Nanobody variants against an Actinokineospora anti-sigma factor antagonist

Target, the anti-sigma factor antagonist (possibly one domain of it): MSAEPARLVVSHLAAVDGGHTVVLDGELDYQTAPDFVAVLDEIPVDDGARVDLDLAAVPFCDSAGIAALVRAYQLVNKGQGKLRVVAMDPRVRRTLELTGLAQLFTQP

Starting nanobody, numbered sequentially along the chain: QVQLQESGGGLVQAGGSLRLSCVASGRTFSIDNVVWFRQAPGKERKFVAAIFDDIKVFAESVKGRFTISRDNAKNTVHLQMNSLKPEDTAVYYCHSVDFERAEPYWGKGTQVTVSS

The two are predicted to dock like this:
Amino acid sequence: MSAEPARLVVSHLAAVDGGHTVVLDGELDYQTAPDFVAVLDEIPVDDGARVDLDLAAVPFCDSAGIAALVRAYQLVNKGQGKLRVVAMDPRVRRTLELTGLAQLFTQP
Amino acid sequence: QVQLQESGGGLVQAGGSLRLSCVASGRTFSIDNVVWFRQAPGKERKFVAAIFDDIKVFAESVKGRFTISRDNAKNTVHLQMNSLKPEDTAVYYCHSVDFERAEPYWGKGTQVTVSS
């Protein structure tokens, strides 16, 4: 019996100029949000870091996933940085819009 | 229809406390997520605190001073606001989403005024 594949894969790409891209692939929910948070906690977000989240391959995000996205926003802003979602599945965009929190992730 | 109602606002001296409540009523709707926003006159609505299932998130300006809890038996979420400052003065709104129906709900707001 083969092992079950990961339901969420989180990739962190650090640029030489200090920017960061975090790519999520899979479902962001109660069971998987801790994996995303663990990657976030390892990113050095001091002194104005730019963090781009790519959610294009995330077809589903529940309330735990939303909370994890808000935590990411707060972590980066604490370091005087900027977090933005650079790509997003329409289903997840709709979910963020329903919560009233979409503007946190689309502000310049 | 589902209705959200805030209560517990009022006038308080700086350093004081208030406890806001967000109660959901109407058809069967279990409140499992609440986002609190606040809006000062002439300003945009800003995030304050949220509870999603068991996860609690706070704006940096209120972290350590505000706490949030859910009472599922009463279909109510509470925002406990301690060590209040004049900059906390705003209308506070609760917001919740029925994700299965894709239906957002907003309360009508409750005024919090903190005098120095």
């Amino acid at each position: 019996m083969s092992a079950e594949p990961a339901r969420l894969v989180v990739s962190h790409l650090a640029a030489v100029d200090g920017g960061h891209t975090v790519v999520l692939d899979g479902e962001l929910d109660y069971q998987t949000a801790p994996d995303f948070v663990a990657v976030l906690d390892e990113i050095p977000v001091d002194d104005g870091a730019r963090v781009d989240l790519d959610l294009a391959a995330v077809p589903f995000c529940d309330s735990a996933g939303i909370a994890a996205l808000v935590r990411a926003y707060q972590l980066v802003n604490k370091g005087q940085g900027k977090l933005r979602v650079v790509a997003m599945d329409p289903r997840v965009r709709r979910t963020l819009e329903l919560t009233g929190l979409a503007q946190l992730f689309t502000q310049p | 229809q589902v209705q959200l109602q805030e209560s517990g606002g009022g006038l308080v001296q700086a350093g004081g406390s208030l406890r806001l409540s967000c109660v959901a009523s109407g058809r069967t709707f279990s409140i499992d997520n609440v986002v609190w926003f606040r809006q000062a006159p002439g300003k945009e609505r800003k995030f304050v605190a949220a509870i999603f299932d068991d996860i609690k998130v706070f704006a940096e300006s209120v972290k350590g001073r505000f706490t949030i809890s859910r009472d599922n038996a009463k279909n109510t979420v509470h925002l406990q606001m301690n060590s209040l400052k004049p900059e906390d003065t705003a209308v506070y709104y609760c917001h919740s989403v029925d994700f299965e129906r894709a239906e957002p709900y907003w309360g009508k707001g409750t005024q919090v005024t903190v005098s120095s």

All structures and binding outcomes here are computed predictions, and none comes from an experiment.

1. What does Phe99Trp do in the binder's CDR3? Prediction: Affinity is expected to stay about the same. Like phenylalanine, tryptophan packs against target Ser63, Thr95 and Thr99, so a larger aromatic ring seems tolerable. The pose shifts, and among other changes binder Asp54 gains a salt bridge with target Arg71 while binder Phe47 leaves target Leu101. The starting design remains the template.

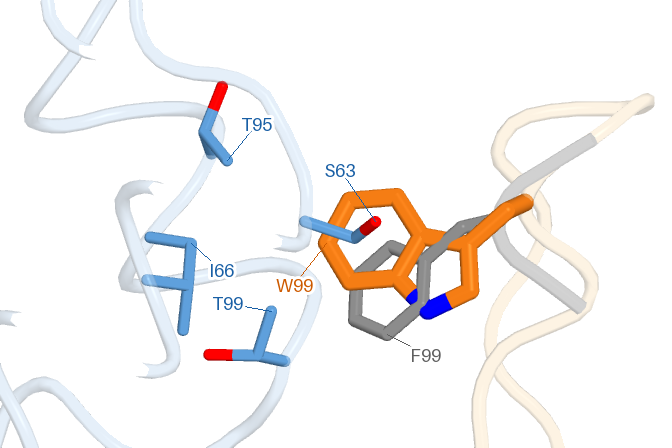
Phe99Trp near target Ser63, Ile66, Thr95 and Thr99, with the old binder laid onto the new pose, the old side chain gray, the new one orange and target residues blue. Only one of the repeated predictions is pictured each time, with dashes for its possible hydrogen bonds; the text follows the consensus of the predictions, so the two can differ.

2. How does Pro104Glu, late in CDR3, affect binding? Prediction: The edit is expected to enhance affinity. Proline rests against target Leu98, which glutamate only grazes. Elsewhere, the backbones of binder Asp32 and Asp53 gain hydrogen bonds to target Ser63 and binder Ile55 reaches target Val70, though binder Val35, His95 and Val97 lose some packing. Removing the rigid proline may let the binder settle differently. This variant becomes the template.

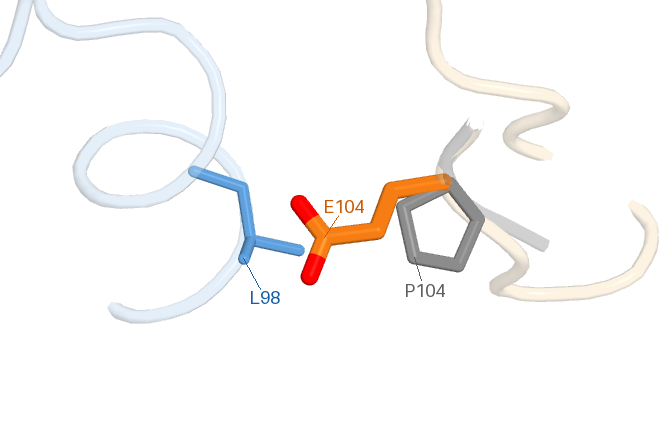
Pro104Glu beside target Leu98, with the old binder laid onto the new pose.

3. What follows from Asp32Lys in CDR1? Prediction: This is expected to reduce affinity sharply. Asp32 hydrogen-bonds to target Ser63 through its backbone, which lysine could in principle also do, yet the variant has no reliable pose. The longer, oppositely charged side chain may disturb the loop. The template keeps Asp32.

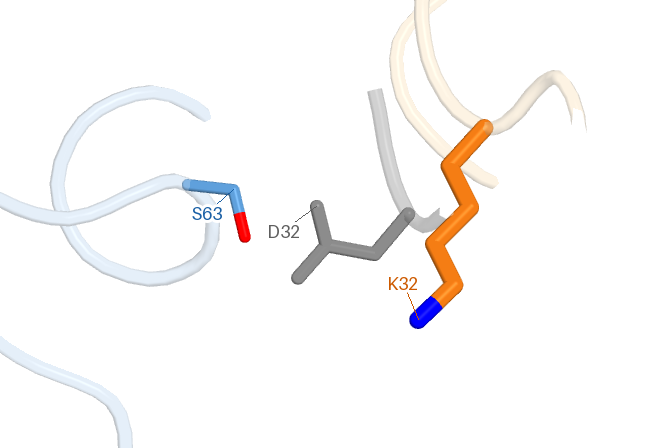
Asp32Lys beside target Ser63.

4. What about Phe99Pro in CDR3? Prediction: A large reduction in affinity is expected. In the template, Phe99 lies against target Phe60, Asp62, Ser63, Ile66, Thr95 and Thr99. The proline variant cannot be placed with confidence, plausibly because proline is too small to cover that surface and also constrains the backbone. The edit is dropped.

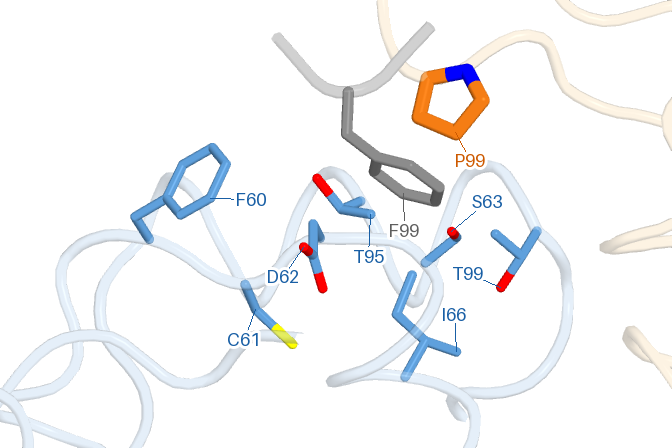
Phe99Pro with target Phe60, Cys61, Asp62, Ser63, Ile66, Thr95 and Thr99.

5. What happens with Val97Leu in CDR3? Prediction: Leucine is expected to enhance affinity greatly. Both side chains pack on target Leu98, but the longer one may fit this hydrophobic neighbor better. Binder Phe47 gains contact with target Gly100, binder Glu100 reaches target Phe60, and binder Asp53 adds a hydrogen bond to target Ser63, while binder Phe99 loses target Thr99. The template now carries Val97Leu+Pro104Glu.

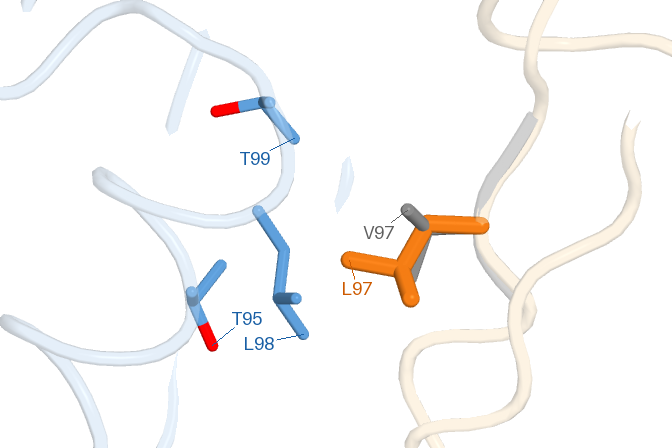
Val97Leu with target Thr95, Leu98 and Thr99.

6. How does Asp32Trp fare in CDR1? Prediction: The edit is expected to reduce affinity severely. Asp32 now packs on target Ser63 as well as bonding to it through the backbone, whereas tryptophan yields no trustworthy pose. Taken with the lysine result, this suggests a need for a short side chain, a negative charge or both. Asp32 stays.

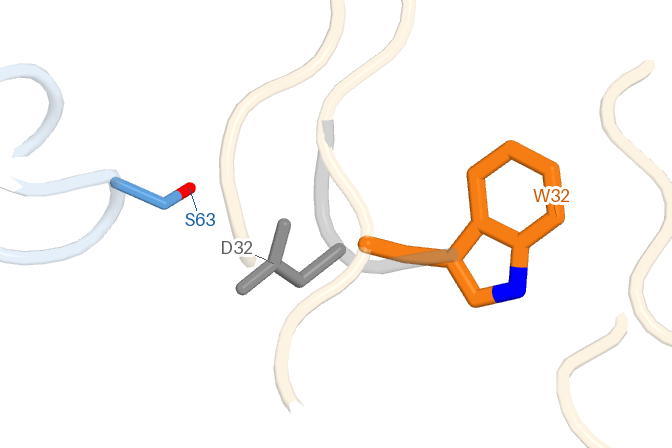
Asp32Trp beside target Ser63, with the variant laid onto the earlier design's pose.

7. What is the effect of Phe52Trp in CDR2? Prediction: Expected affinity falls steeply. Phe52 sits in a largely nonpolar patch formed by target Ile66, Ala67, Thr99 and Leu101. With tryptophan the model finds no convincing arrangement, perhaps because the double ring is too big for the space. The template is unchanged.

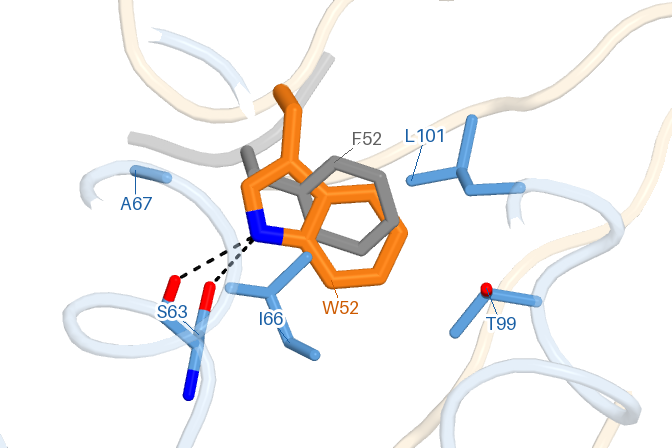
Phe52Trp among target Ser63, Ile66, Ala67, Thr99 and Leu101.

8. How does the complex respond to Asn33His in CDR1? Prediction: Histidine is expected to reduce affinity substantially. Either residue only brushes target Ser63, but neighboring binder Asp32 loses its backbone hydrogen bond to that serine, and binder Glu100 leaves target Phe60. Binder Ile55 and His95 gain packing on target Arg71 and Leu98, respectively. The bulkier ring may displace CDR1. Asn33 is retained.

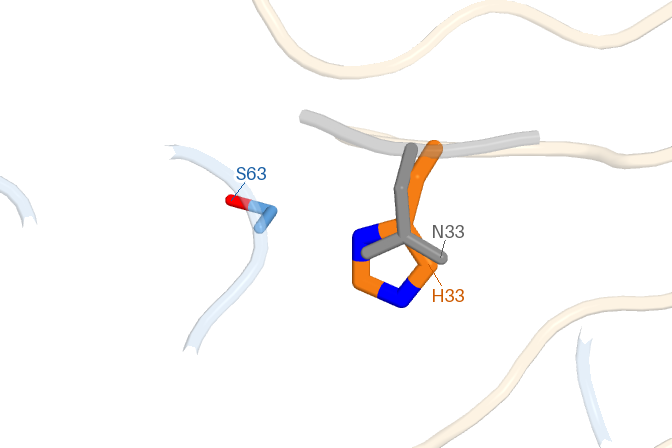
Asn33His beside target Ser63.

9. What comes of Ile55Leu in CDR2? Prediction: The swap is expected to reduce affinity by a wide margin. Leucine touches target Ala67 and Val70, just as isoleucine does. However, binder Phe52 loses target Ala67, binder Phe47 loses target Gly100, and binder Asp53 gives up a hydrogen bond to target Ser63. Isoleucine's branch near the backbone may help position CDR2 against this helix. The template keeps Ile55.

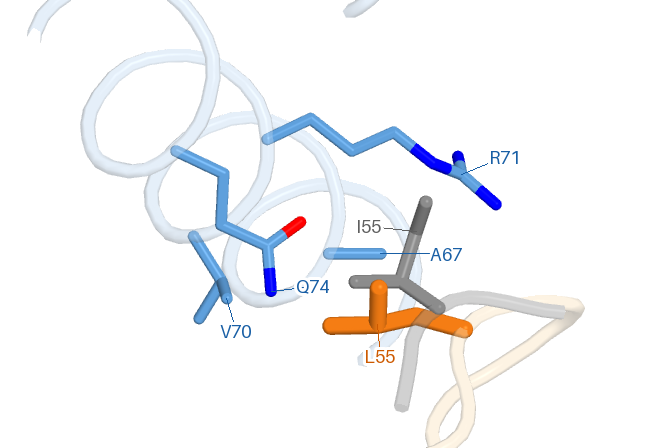
Ile55Leu with target Ala67, Val70, Arg71 and Gln74.

10. And Phe52Ile in CDR2? Prediction: Much weaker binding is expected. Phenylalanine spans target Ile66, Ala67, Thr99 and Leu101, while the isoleucine variant's pose is uncertain. Since both a larger and a smaller hydrophobic residue fare badly, the patch probably selects for shape as well as hydrophobicity. Phe52 remains.

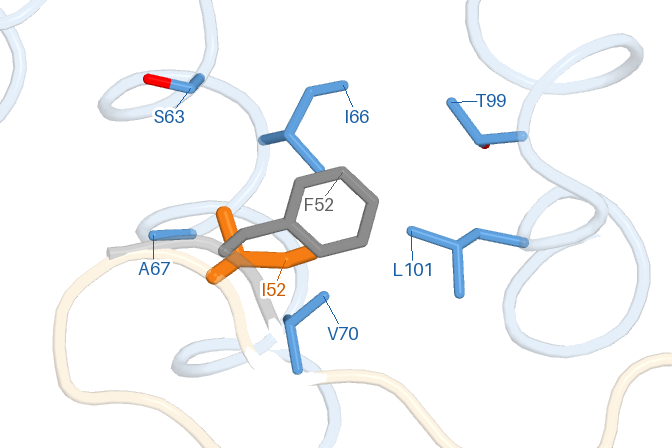
Phe52Ile among target Ser63, Ile66, Ala67, Val70, Thr99 and Leu101.

11. What does His95Arg do at the base of CDR3? Prediction: Arginine is expected to reduce affinity heavily. His95 makes only glancing contact with target Leu98, and the variant has no dependable pose, so the contacts explain little. A long, charged side chain may be hard to accommodate here. The edit is not kept.

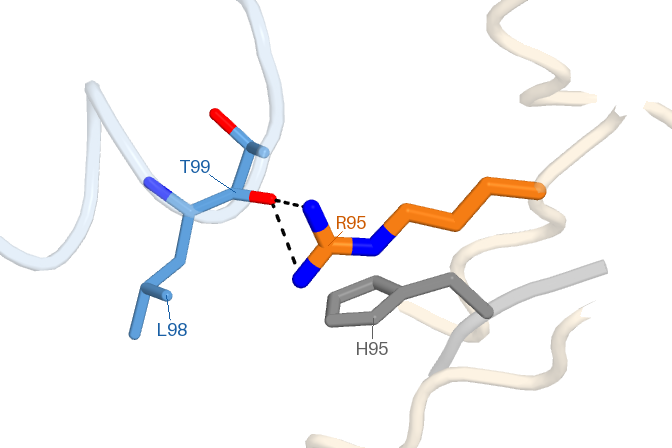
His95Arg near target Leu98 and Thr99.

12. How does Phe99Lys in CDR3 compare? Prediction: A steep drop in affinity is expected. Phe99 covers target Phe60, Asp62, Ser63, Ile66 and Thr95. Lysine might conceivably pair with that aspartate, but no credible pose emerges. As with proline, losing the broad aromatic face is a likely cause. The template keeps Phe99.

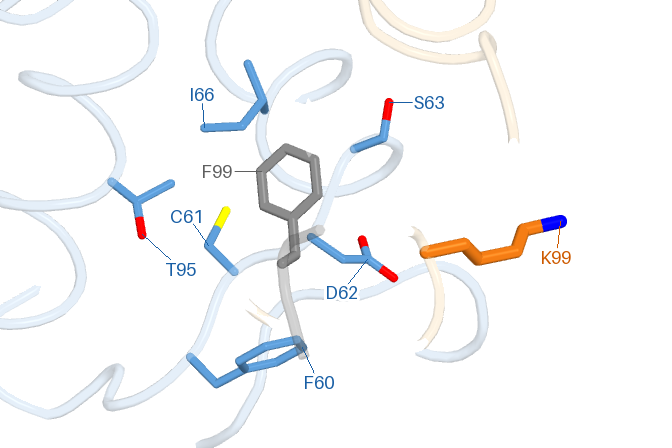
Phe99Lys with target Phe60, Cys61, Asp62, Ser63, Ile66 and Thr95, the variant laid onto the earlier design's pose.

13. What results from Glu100Arg in CDR3? Prediction: Arginine is expected to enhance affinity. It packs on target Phe60, as glutamate does, and binder Leu97 gains contact with target Thr99. A positive guanidinium group generally suits an aromatic face better than a carboxylate does, which may account for the gain. The edit joins the template.

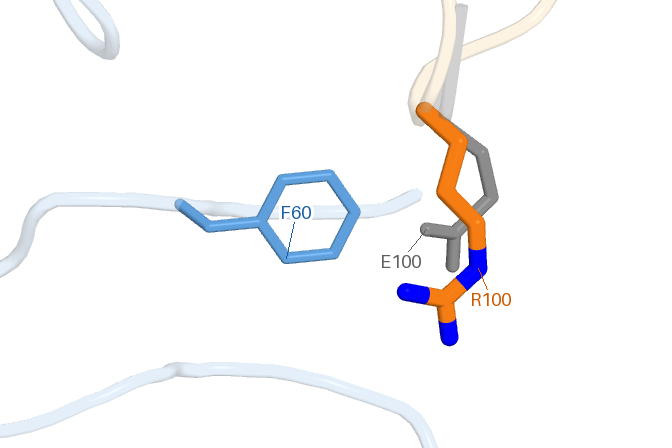
Glu100Arg beside target Phe60.

14. What is the outcome of Ile31Leu in CDR1? Prediction: Little or no change in affinity is expected. Neither residue makes lasting contact with the target, which probably explains why exchanging these similar side chains matters so little. The template stays as it is.

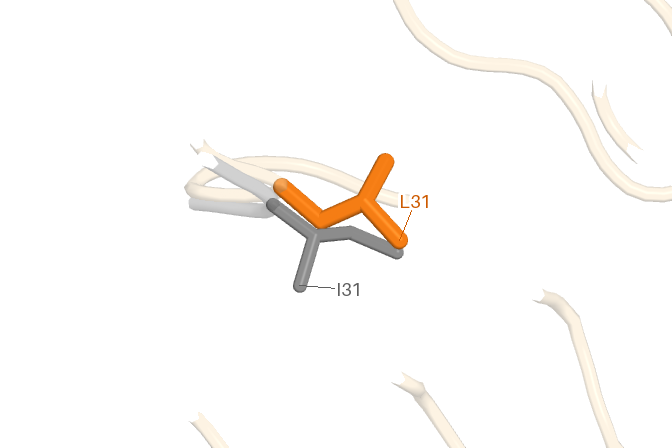
Ile31Leu, with no target residue close enough to be drawn.

15. Where does Phe99Tyr in CDR3 lead? Prediction: The edit is expected to reduce affinity. Tyrosine keeps target Phe60, Asp62, Ser63 and Thr95 but loses Ile66. Binder Asp32 and Asp53 also lose some contact with target Ser63, and binder Leu97 leaves target Thr99. Given that the larger tryptophan is tolerated in the starting design, the polar hydroxyl is a likelier cause than size alone. Phe99 stays.

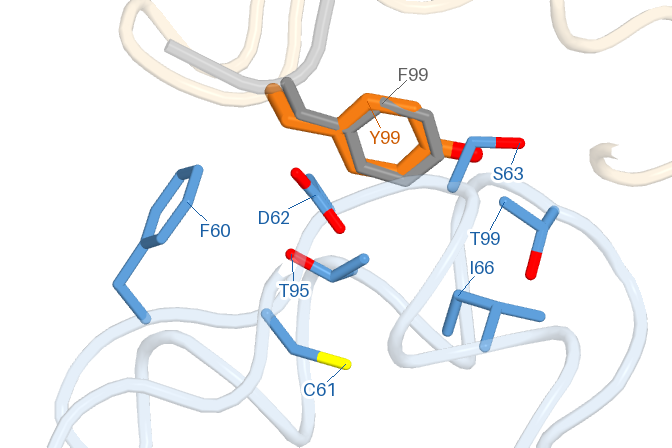
Phe99Tyr with target Phe60, Cys61, Asp62, Ser63, Ile66, Thr95 and Thr99.

16. What does Phe52Tyr bring to CDR2? Prediction: Tyrosine is expected to reduce affinity. It preserves packing on target Ile66, Ala67, Thr99 and Leu101 and adds a hydrogen bond to the backbone of that threonine, which binder Phe99 now touches too. However, binder Phe37 leaves target Gly100, binder Phe47 leaves target Leu101, and binder Asp53 loses a hydrogen bond to target Ser63. Making room for the hydroxyl may unsettle a snug fit. The template retains Phe52.

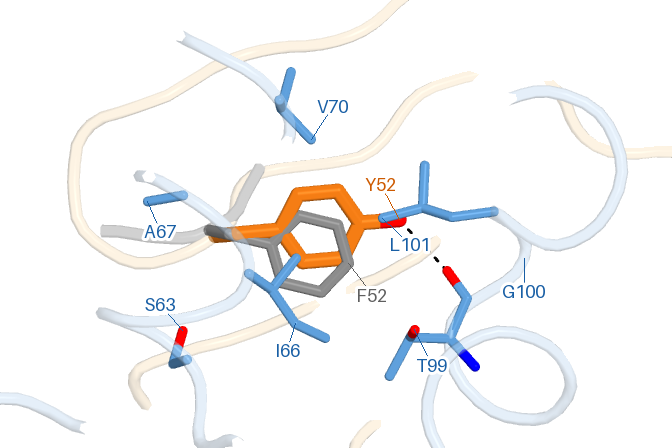
Phe52Tyr among target Ser63, Ile66, Ala67, Val70, Thr99, Gly100 and Leu101.

17. How does Val35Tyr in CDR1 turn out? Prediction: The edit is expected to reduce affinity markedly. Both residues pack on target Thr99, but binder Phe52 loses that threonine, and binder Asp32 loses its packing and backbone hydrogen bond with target Ser63. Binder Phe37 and Asp53 gain contact with target Thr99 and Ala67, respectively. The large ring probably crowds its neighbors. Val35 is kept.

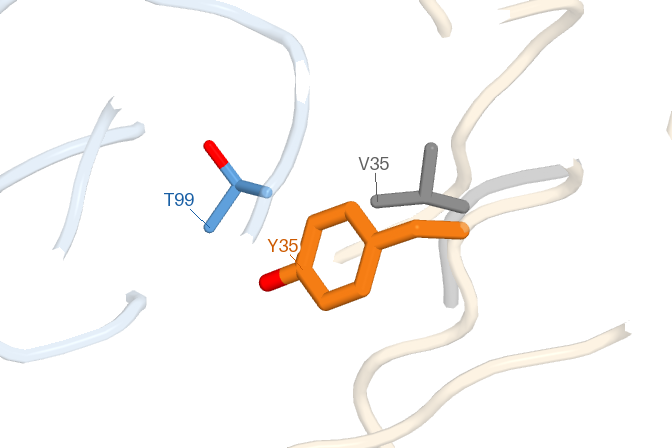
Val35Tyr beside target Thr99.

The best design overall is Val97Leu+Glu100Arg+Pro104Glu. Its interface is modelled with confidence, and it is expected to bind much more strongly than the starting nanobody.

Final sequence: QVQLQESGGGLVQAGGSLRLSCVASGRTFSIDNVVWFRQAPGKERKFVAAIFDDIKVFAESVKGRFTISRDNAKNTVHLQMNSLKPEDTAVYYCHSLDFRRAEEYWGKGTQVTVSS

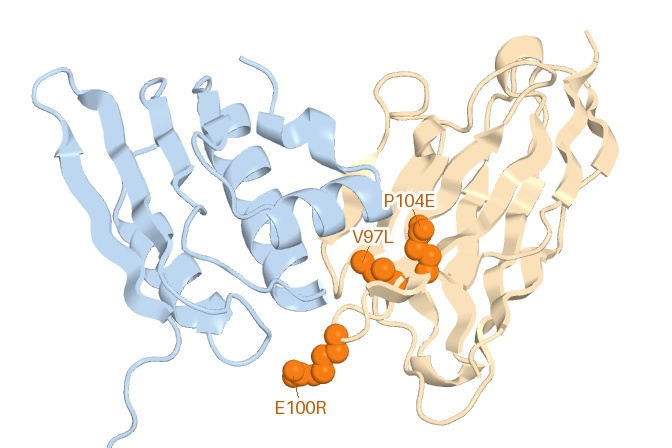
The whole final complex, with the target pale blue, the binder pale orange and side chains that differ from the start as orange spheres.

What does this target want from a binder? The predictions favor closely fitted nonpolar side chains against its helices. Binder Phe52 occupies the patch around target Ile66, Ala67, Thr99 and Leu101, while binder Phe99 covers target Phe60, Asp62, Ser63, Ile66 and Thr95. Phenylalanine does best at 52, and 99 appears to need a hydrophobic aromatic ring. Binder Leu97 suits target Leu98 and Thr99, and binder Ile55 suits target Ala67 and Val70. Binder Phe37, Phe47 and Val57, never varied here, extend the packing across target Gly100, Leu101 and Val70.

Among polar features, the predictions favor preserving the hydrogen bonds from binder Asp32 and Asp53 to target Ser63, keeping binder His95 bonded to the backbone of target Leu98, and placing binder Arg100 against target Phe60. They also prefer glutamate to proline at binder position 104.

The predictions argue against added bulk at binder positions 32, 33 and 35, arginine at 95, leucine at 55, proline or lysine at 99, and tyrosine at either 52 or 99. Even an edit that preserves its own contacts can lower predicted affinity, often alongside lost contacts with target Ser63.